A binder for heat shock protein 15, a bacterial protein, faces a problem of mixed chemistry. The site considered here spans loops, strands and a helix, with leucines lying among polar side chains and backbone groups. Covering the former must not leave the latter without hydrogen-bond partners.

Target sequence: MTLPESGLRIDKWLWAARFYKTRQLAIKALNSRQISINKANLKPASIVRLGDIVRIKRGDHEMSVQVLGISDKRGPAKLAQQLYNETQDSVEKREKLRLQIEMQPRIETDHKKPDRRKIRDSRSFKRNG

Starting nanobody: QVQLQESGGGLVQAGGSLRLSCAASGTIISIFLMGWYRQAPGKQREWVAGIFPDGSTKYADFVKGRFTISRDNAKNTVFLQMNSLKPEDTAVYYCNRGLDPDVRPNGPWGKGTQVTVSS

Predicted structure:
């Protein structure tokens, strides 16, 4: 497949960026309307381009990322994380939601809460401590 | 970590040519818009040329056909062939990743390579 100018099928891009472990999982998420660009839902063959803002809904979490790189190959995580950057609005919305959940009178019994560092690690670096 | 190392600058007479190189590590240049930038003393850094993932290129208006951006993906290296150099091309030249010519570069800066064009 010859890549279009500055663009790539969104199902391949999501897989290359390591949002989904397989293309089939990315296709499933697209068919379930979990992915949109500029508020439009996408089909697996829809084209993503440099600068696009991609909204990704994964369970209780939603993140918006700007496309910084185009690759049809799934490389190591450090390279995959360079393909995008989470928007500041997306970071702020997730933090507001987290604080709202923590203000609930009853704490859920899940002793393995999602690790906030794991969410931040999708932004391409690892911190000591 | 992403590292960009520029080389190939030097002193050249007006009308001469230089070929700059930008060797990258920690990233793959073919997946980004790669660009050349320059900064003359006392001036802001300005965009010179860009090469897109599909190989298409764009140039700042002042280039006027004198420069050619290219790349060698196997060597992970971007080039700038500069012909018909003028004294006003004197600057430190840098490469970086960017989104397009109107958007700030995205990534660390290298040390750059000095180009000096004498009259």
């Amino acid at each position: 497949m010859t890549l279009p100018e500055s663009g790539l099928r969104i199902d391949k891009w999501l897989w290359a960026a390591r949002f989904y472990k397989t293309r089939q999982l990315a296709i499933k998420a697209l068919n379930s309307r979990q992915i949109s660009i500029n508020k439009a839902n996408l089909k697996p063959a829809s084209i993503v381009r440099l600068g696009d803002i991609v909204r990704i809904k994964r369970g209780d979490h939603e993140m918006s990322v700007q496309v910084l790189g185009i690759s049809d190959k799934r490389g190591p995580a450090k390279l995959a994380q360079q393909l995008y950057n989470e928007t500041q609005d997306s970071v702020e919305k997730r933090e507001k939601l987290r604080l709202q959940i923590e203000m609930q009178p009853r704490i859920e019994t899940d002793h393995k809460k999602p690790d906030r560092r794991k969410i931040r690690d999708s932004r391409s670096f690892k911190r000591n401590g | 970590q992403v590292q960009l190392q520029e080389s190939g600058g030097g002193l050249v007479q007006a009308g001469g040519s230089l070929r700059l190189s930008c060797a990258a590590s920690g990233t793959i240049i073919s997946i980004f818009l790669m660009g050349w930038y320059r900064q003359a003393p006392g001036k802001q850094r300005e965009w010179v040329a860009g090469i897109f993932p599909d190989g298409s290129t764009k140039y700042a208006d002042f280039v006027k056909g004198r420069f050619t951006i290219s790349r060698d993906n196997a060597k992970n290296t971007v080039f700038l062939q500069m012909n018909s150099l003028k004294p006003e091309d004197t600057a430190v030249y840098y490469c970086n990743r960017g989104l397009d010519p109107d958007v700030r570069p995205n990534g660390p800066w290298g040390k750059g390579t000095q180009v000096t064009v004498s009259s």

Numbering is sequential along each chain, not by an antibody scheme. All structures are predicted, and every verdict on binding is computed from them rather than measured.

Initially, the binder's CDR1 loop lies against target residues 68–71 and the helix bearing Leu79, Gln82 and Leu83. CDR2 meets target Glu5 and Leu50, while CDR3 reaches target Gln66, Leu68 and Gln82. Every replacement is made in the template, the best binder so far.

## Variant 1

With Ile31 to Pro, Pro53 to Asn and Leu99 to Asp, the complex is predicted to be far more loosely bound. No reliable pose emerges. Ile31 had formed a backbone hydrogen bond with target Ile70, Pro53 had covered target Leu50, and Leu99 had met target Gln66 and Leu68. Proline lacks a backbone NH and the other newcomers are polar, so any could be responsible.

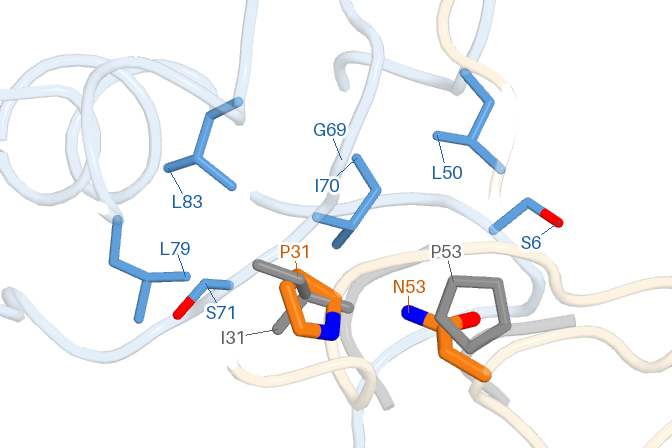
Ile31 to Pro and Pro53 to Asn, overlaid on the template pose near target Leu50 and Ile70, with old side chains gray, new ones orange and target residues blue. Each close-up shows one of several predicted models, with close polar atoms joined by dashes; only those that persist from model to model count as bonds in the text.

## Variant 2

With Pro53 to Met alone, the binder is predicted to underperform the template badly. Its placement becomes uncertain. Methionine is also nonpolar, which suggests that proline's compact shape or its restraint of CDR2 matters beside target Leu50.

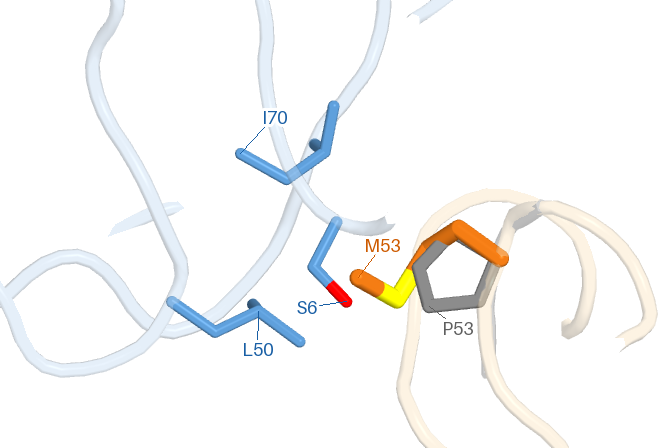
Pro53 to Met, overlaid on the template pose near target Leu50 and Ile70.

## Variant 3

Gly26 to Ser in CDR1 is computed to be roughly affinity-neutral. The hydrogen bond to target Gln82 uses this residue's backbone and survives, although binder Arg97 loses its own bond to Gln82. The template keeps glycine.

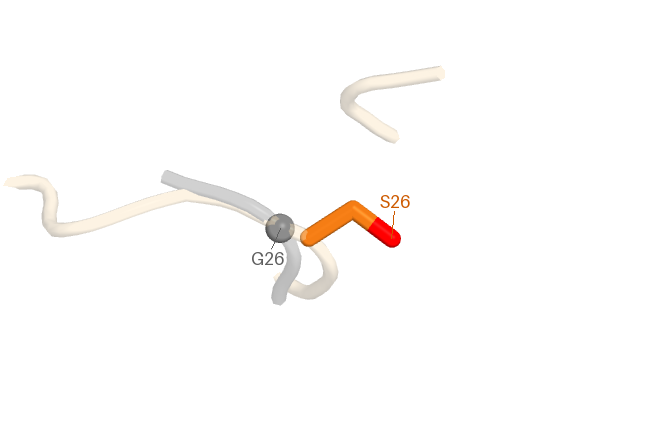
Gly26 to Ser, with no target residue close enough to draw.

## Variant 4

Together, Ile28 to Phe, Ile31 to Val and Pro53 to Arg sharply decrease predicted affinity. The model cannot place the binder confidently. Both isoleucines had rested on target Leu79, but losing Pro53 was already costly alone, so their roles remain unresolved.

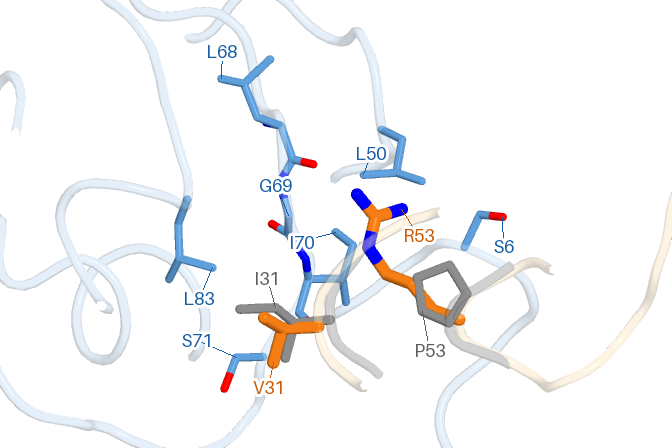
Ile31 to Val and Pro53 to Arg, overlaid on the template pose near target Leu50, Ile70 and Leu83.

## Variant 5

For Asp54 to Arg, Ser56 to Tyr and Asn106 to Trp, predicted affinity falls below the template's. Arginine might seem a natural partner for target Glu5, but no dependable pose supports that pairing. All three replacements add bulk, possibly crowding target Glu5 or Leu68, which Asn106 had touched.

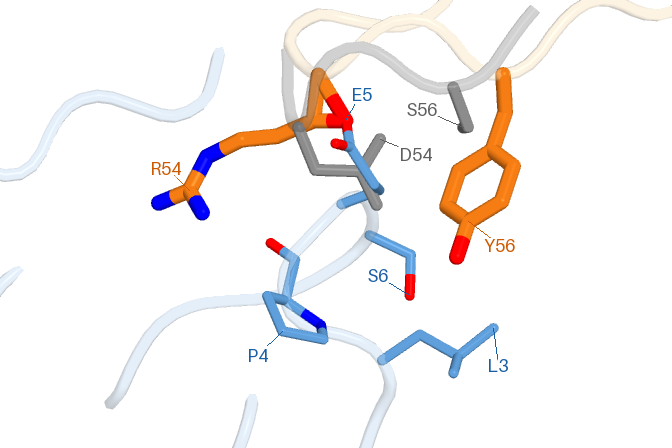
Asp54 to Arg and Ser56 to Tyr near target Glu5 and Ser6.

## Variant 6

Owing to Ile31 to Leu, Asp54 to Thr and Tyr59 to Arg, the modelled complex strengthens greatly. Leu31 preserves isoleucine's contacts, and position 59 has no consistent partner before or after. Thr54 gives up a hydrogen bond to the backbone of target Glu5 but packs against Glu5 and Ser6, while binder Phe52 gains target Leu3.

Removing a negative charge beside Glu5 plausibly helps, although no replacement is tested alone. All three enter the template.

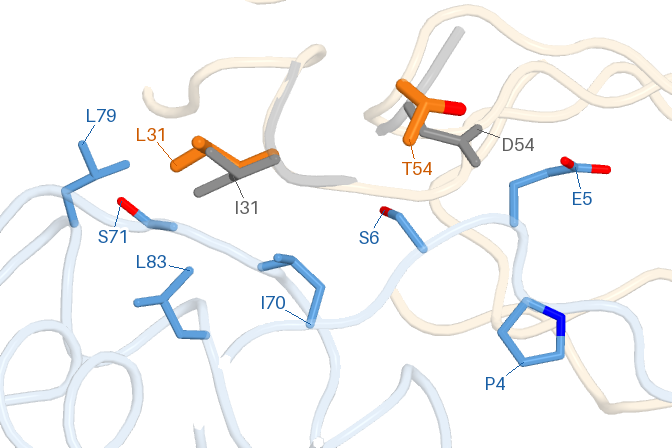
Ile31 to Leu and Asp54 to Thr near target Glu5, Ser6, Ile70 and Leu79.

## Variant 7

With Leu99 to Val in CDR3, the modelled complex seems much more loosely bound. Contacts with target Gln66 and Leu68 disappear, the pose shifts, and binder Phe52 leaves target Leu3. Valine's shorter, β-branched shape may disturb how the loop seats the binder.

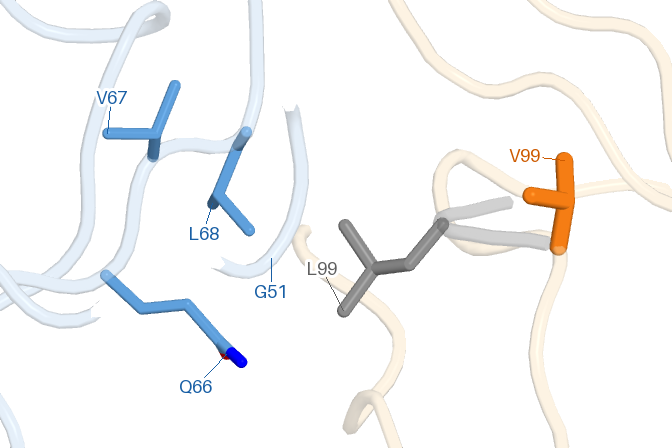
Leu99 to Val near target Gln66 and Leu68.

## Variant 8

With Phe52 to Asp in CDR2, predicted binding falls far short of the template's. The ring had covered target Leu3 and Glu5, whereas aspartate only grazes Pro4. Binder Asn106 also loses target Leu68. Lost nonpolar surface and a negative charge near Glu5 probably both contribute.

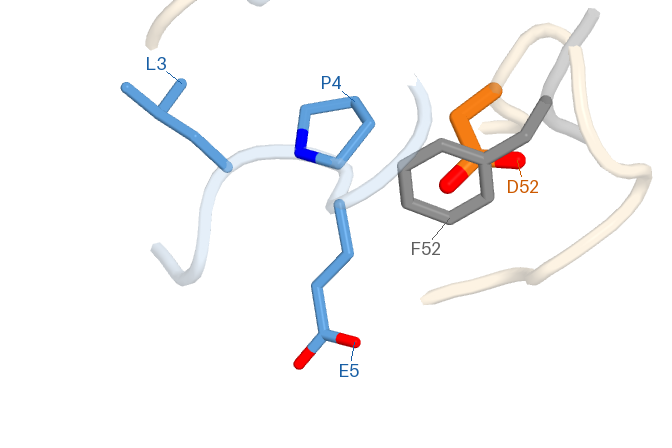
Phe52 to Asp near target Leu3, Pro4 and Glu5.

## Variant 9

Lys58 to Trp in CDR2 is predicted to be strongly affinity-reducing. Lysine had lain against target Leu3, and no convincing pose remains. A rigid indole may not fit where a flexible chain does.

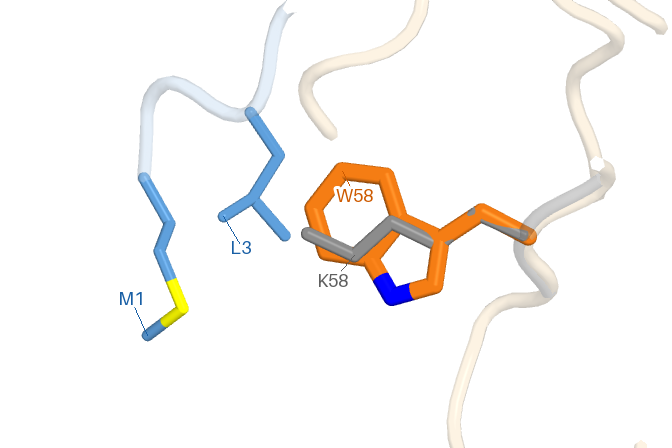
Lys58 to Trp, overlaid on the template pose near target Met1 and Leu3.

## Variant 10

Combining Phe32 to Leu, Arg97 to Pro and Asp100 to Thr greatly lowers expected affinity. The pose is unresolved. Phe32 had spanned target Leu68, Gly69 and Gln82, and Arg97 had hydrogen-bonded to Gln82, while Asp100 only brushed target Met1. The first two are likelier causes, and proline could also distort CDR3.

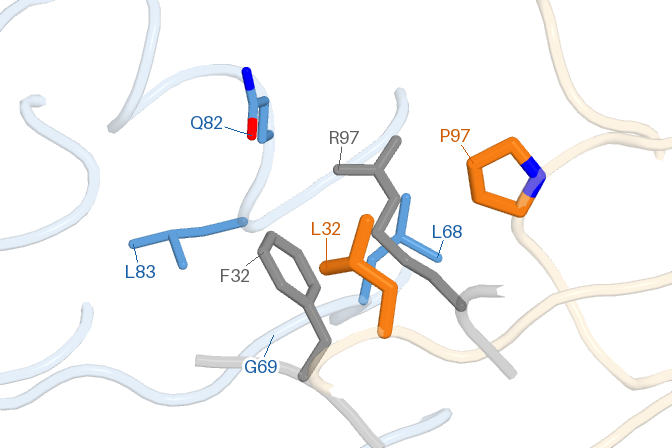
Phe32 to Leu and Arg97 to Pro near target Leu68, Gly69 and Gln82.

## Variant 11

For Ile28 to Trp in CDR1, predicted affinity is far below the template's. Both side chains pack against target Leu79, so the contacts do not explain the loss.

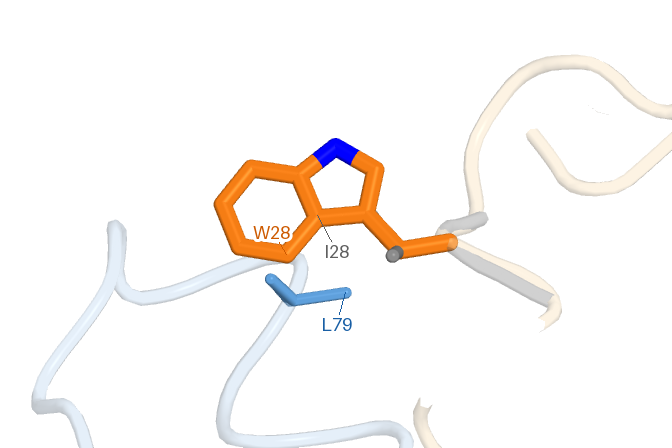
Ile28 to Trp beside target Leu79.

## Variant 12

Owing to Phe32 to Leu, Leu33 to Phe and Ser56 to Tyr, the modelled complex weakens greatly. No trustworthy pose is found. The ring over target Leu68 is removed again, and bulk is added near target Leu50 and Glu5. These effects cannot be separated.

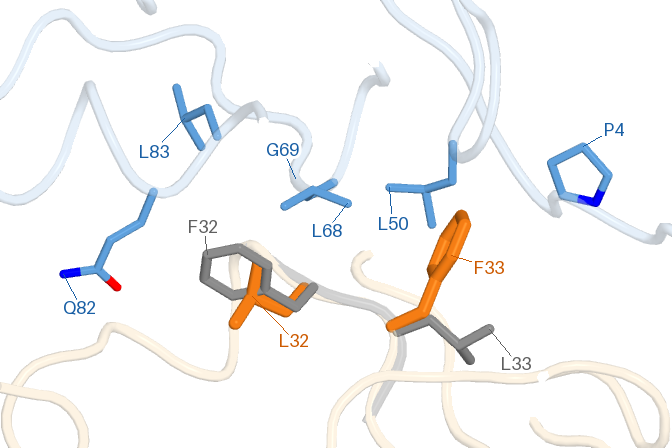
Phe32 to Leu and Leu33 to Phe, overlaid on the template pose near target Leu50, Leu68 and Gln82.

## Variant 13

With Asp100 to Glu in CDR3, the complex is predicted to be more tightly bound. Glutamate itself finds no lasting partner. Instead, binder Val103 gains target Leu50 while binder Leu99 releases target Leu68, suggesting an indirect effect through loop shape. Glu100 joins the template.

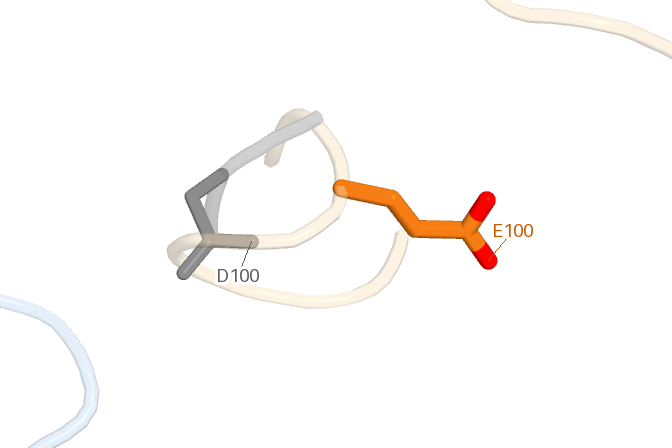
Asp100 to Glu, with the old binder overlaid on the new pose and no target residue close enough to draw.

## Variant 14

With Leu31 to Ile, Leu33 to Ala and Leu99 to Phe, the binder is expected to fall well behind the template. Ile31 keeps the backbone bond and adds target Leu83, Ala33 contacts little, and Phe99 reaches target Leu50 and Gly51. However, binder Phe32 loses Leu83 and binder Val103 loses Leu50. New contacts may simply displace existing ones.

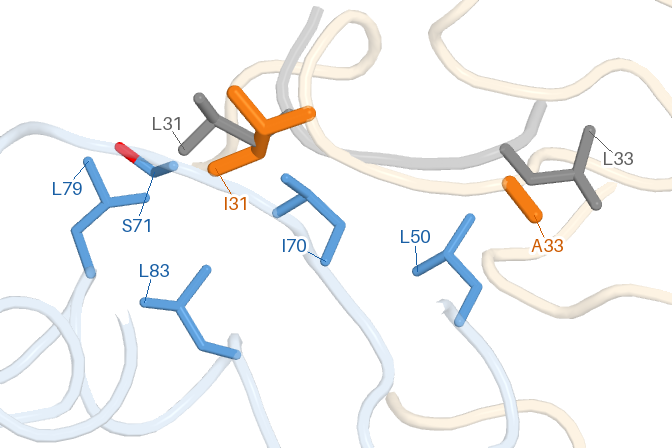
Leu31 to Ile and Leu33 to Ala near target Leu50, Ile70 and Leu83.

## Variant 15

The combination of Ile28 to Gln, Phe52 to Tyr and Thr54 to Arg is computed to be strongly affinity-reducing. The binder has no well-defined placement. Glutamine brings polarity to the position facing target Leu79, tyrosine adds a hydroxyl, and arginine again lengthens the side chain beside target Glu5. No single cause is established.

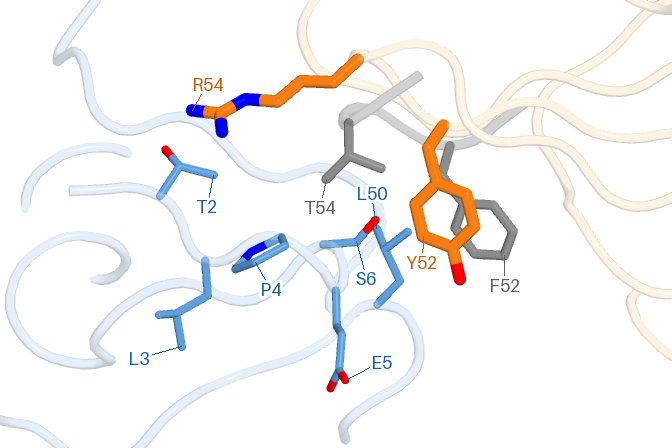
Thr54 to Arg and Phe52 to Tyr, overlaid on the template pose near target Glu5, Ser6 and Leu50.

## Variant 16

Together, Phe32 to Leu, Leu33 to Val and Asp102 to Leu markedly decrease predicted affinity. The pose shifts: Leu32 retains target Gln82 and Leu83 but loses Leu68 and Gly69, and Leu102 has no stable contact. Val33 forms a backbone hydrogen bond with target Leu68, and binder Arg97 bonds to target Gln81 and Asn85.

These gains apparently cannot offset losing the bond from binder Leu31 to target Ile70 and the packing of binder Ile28 on target Leu79.

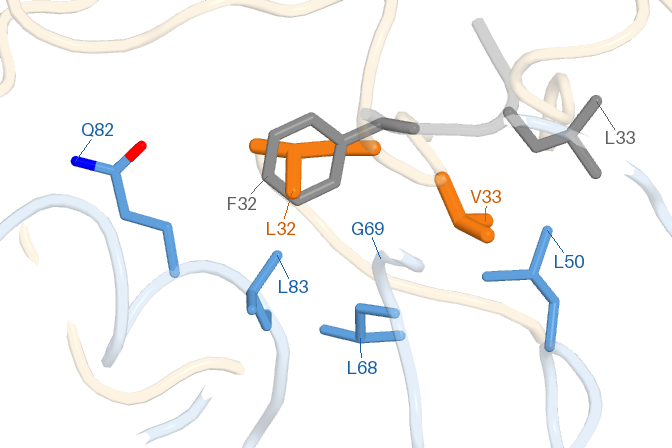
Phe32 to Leu and Leu33 to Val near target Leu50, Leu68 and Gln82.

## Variant 17

For Leu31 to Trp, Leu33 to Phe and Asn106 to Asp, predicted affinity rises above the template's. Trp31 keeps the backbone bond to target Ile70, adds a hydrogen bond to Ser71 and extends over Leu79 and Leu83. Phe33 still only skims target Leu50. Asp106 leaves target Leu68, which binder Leu99 regains along with Gly51, while binder Phe32 and Val103 lose target Leu83 and Leu50, respectively.

An indole offers both a broad nonpolar face and a hydrogen-bond donor, making Trp31 a plausible but unproven source of the gain. All three replacements are kept.

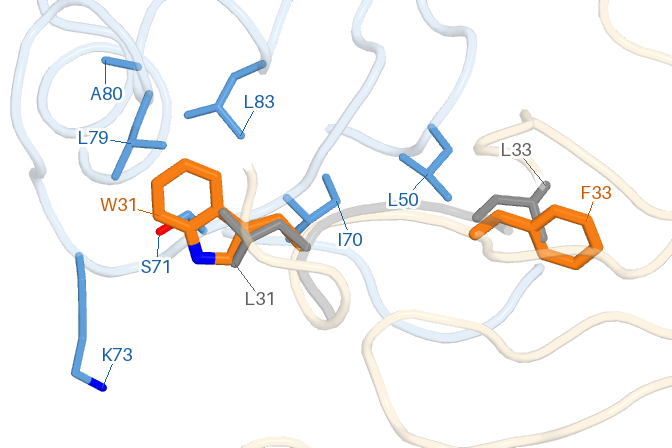
Leu31 to Trp and Leu33 to Phe near target Leu50, Ser71, Leu79 and Leu83.

## What the target favors

Variant 17 is the best design overall, with a confidently modelled interface and predicted binding far stronger than at the start. It carries Trp31, Phe33, Thr54, Arg59, Glu100 and Asp106.

Final nanobody: QVQLQESGGGLVQAGGSLRLSCAASGTIISWFFMGWYRQAPGKQREWVAGIFPTGSTKRADFVKGRFTISRDNAKNTVFLQMNSLKPEDTAVYYCNRGLEPDVRPDGPWGKGTQVTVSS

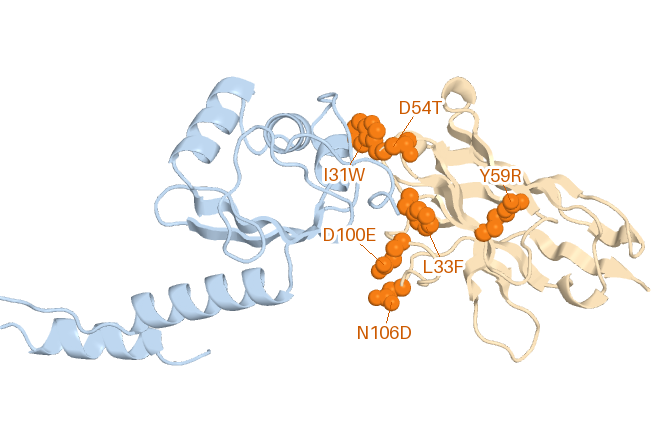
The final complex, with the target pale blue, the binder pale orange and side chains that differ from the start as orange spheres.

The predictions favor an interface centred on CDR1. Binder position 31 should pair its backbone with target Ile70 and cover Ser71, Leu79 and Leu83 with a large hydrophobic side chain. Binder Ile28 suits target Leu79, and Phe32 spans target Leu68, Gly69 and Gln82. That glutamine takes hydrogen bonds from binder Gly26, Thr27 and Arg97.

In CDR2, they favor an aromatic Phe52, compact Pro53 against target Leu50, and small, neutral Thr54 beside target Glu5 and Ser6. In CDR3, they favor Leu99 near target Gly51 and Leu68, along with Glu100.

The single replacements to avoid are tryptophan at 28 or 58, aspartate at 52, methionine at 53 and valine at 99. Leucine at 32, arginine at 54 and tyrosine at 56 are also suspect, although they appear only in combinations.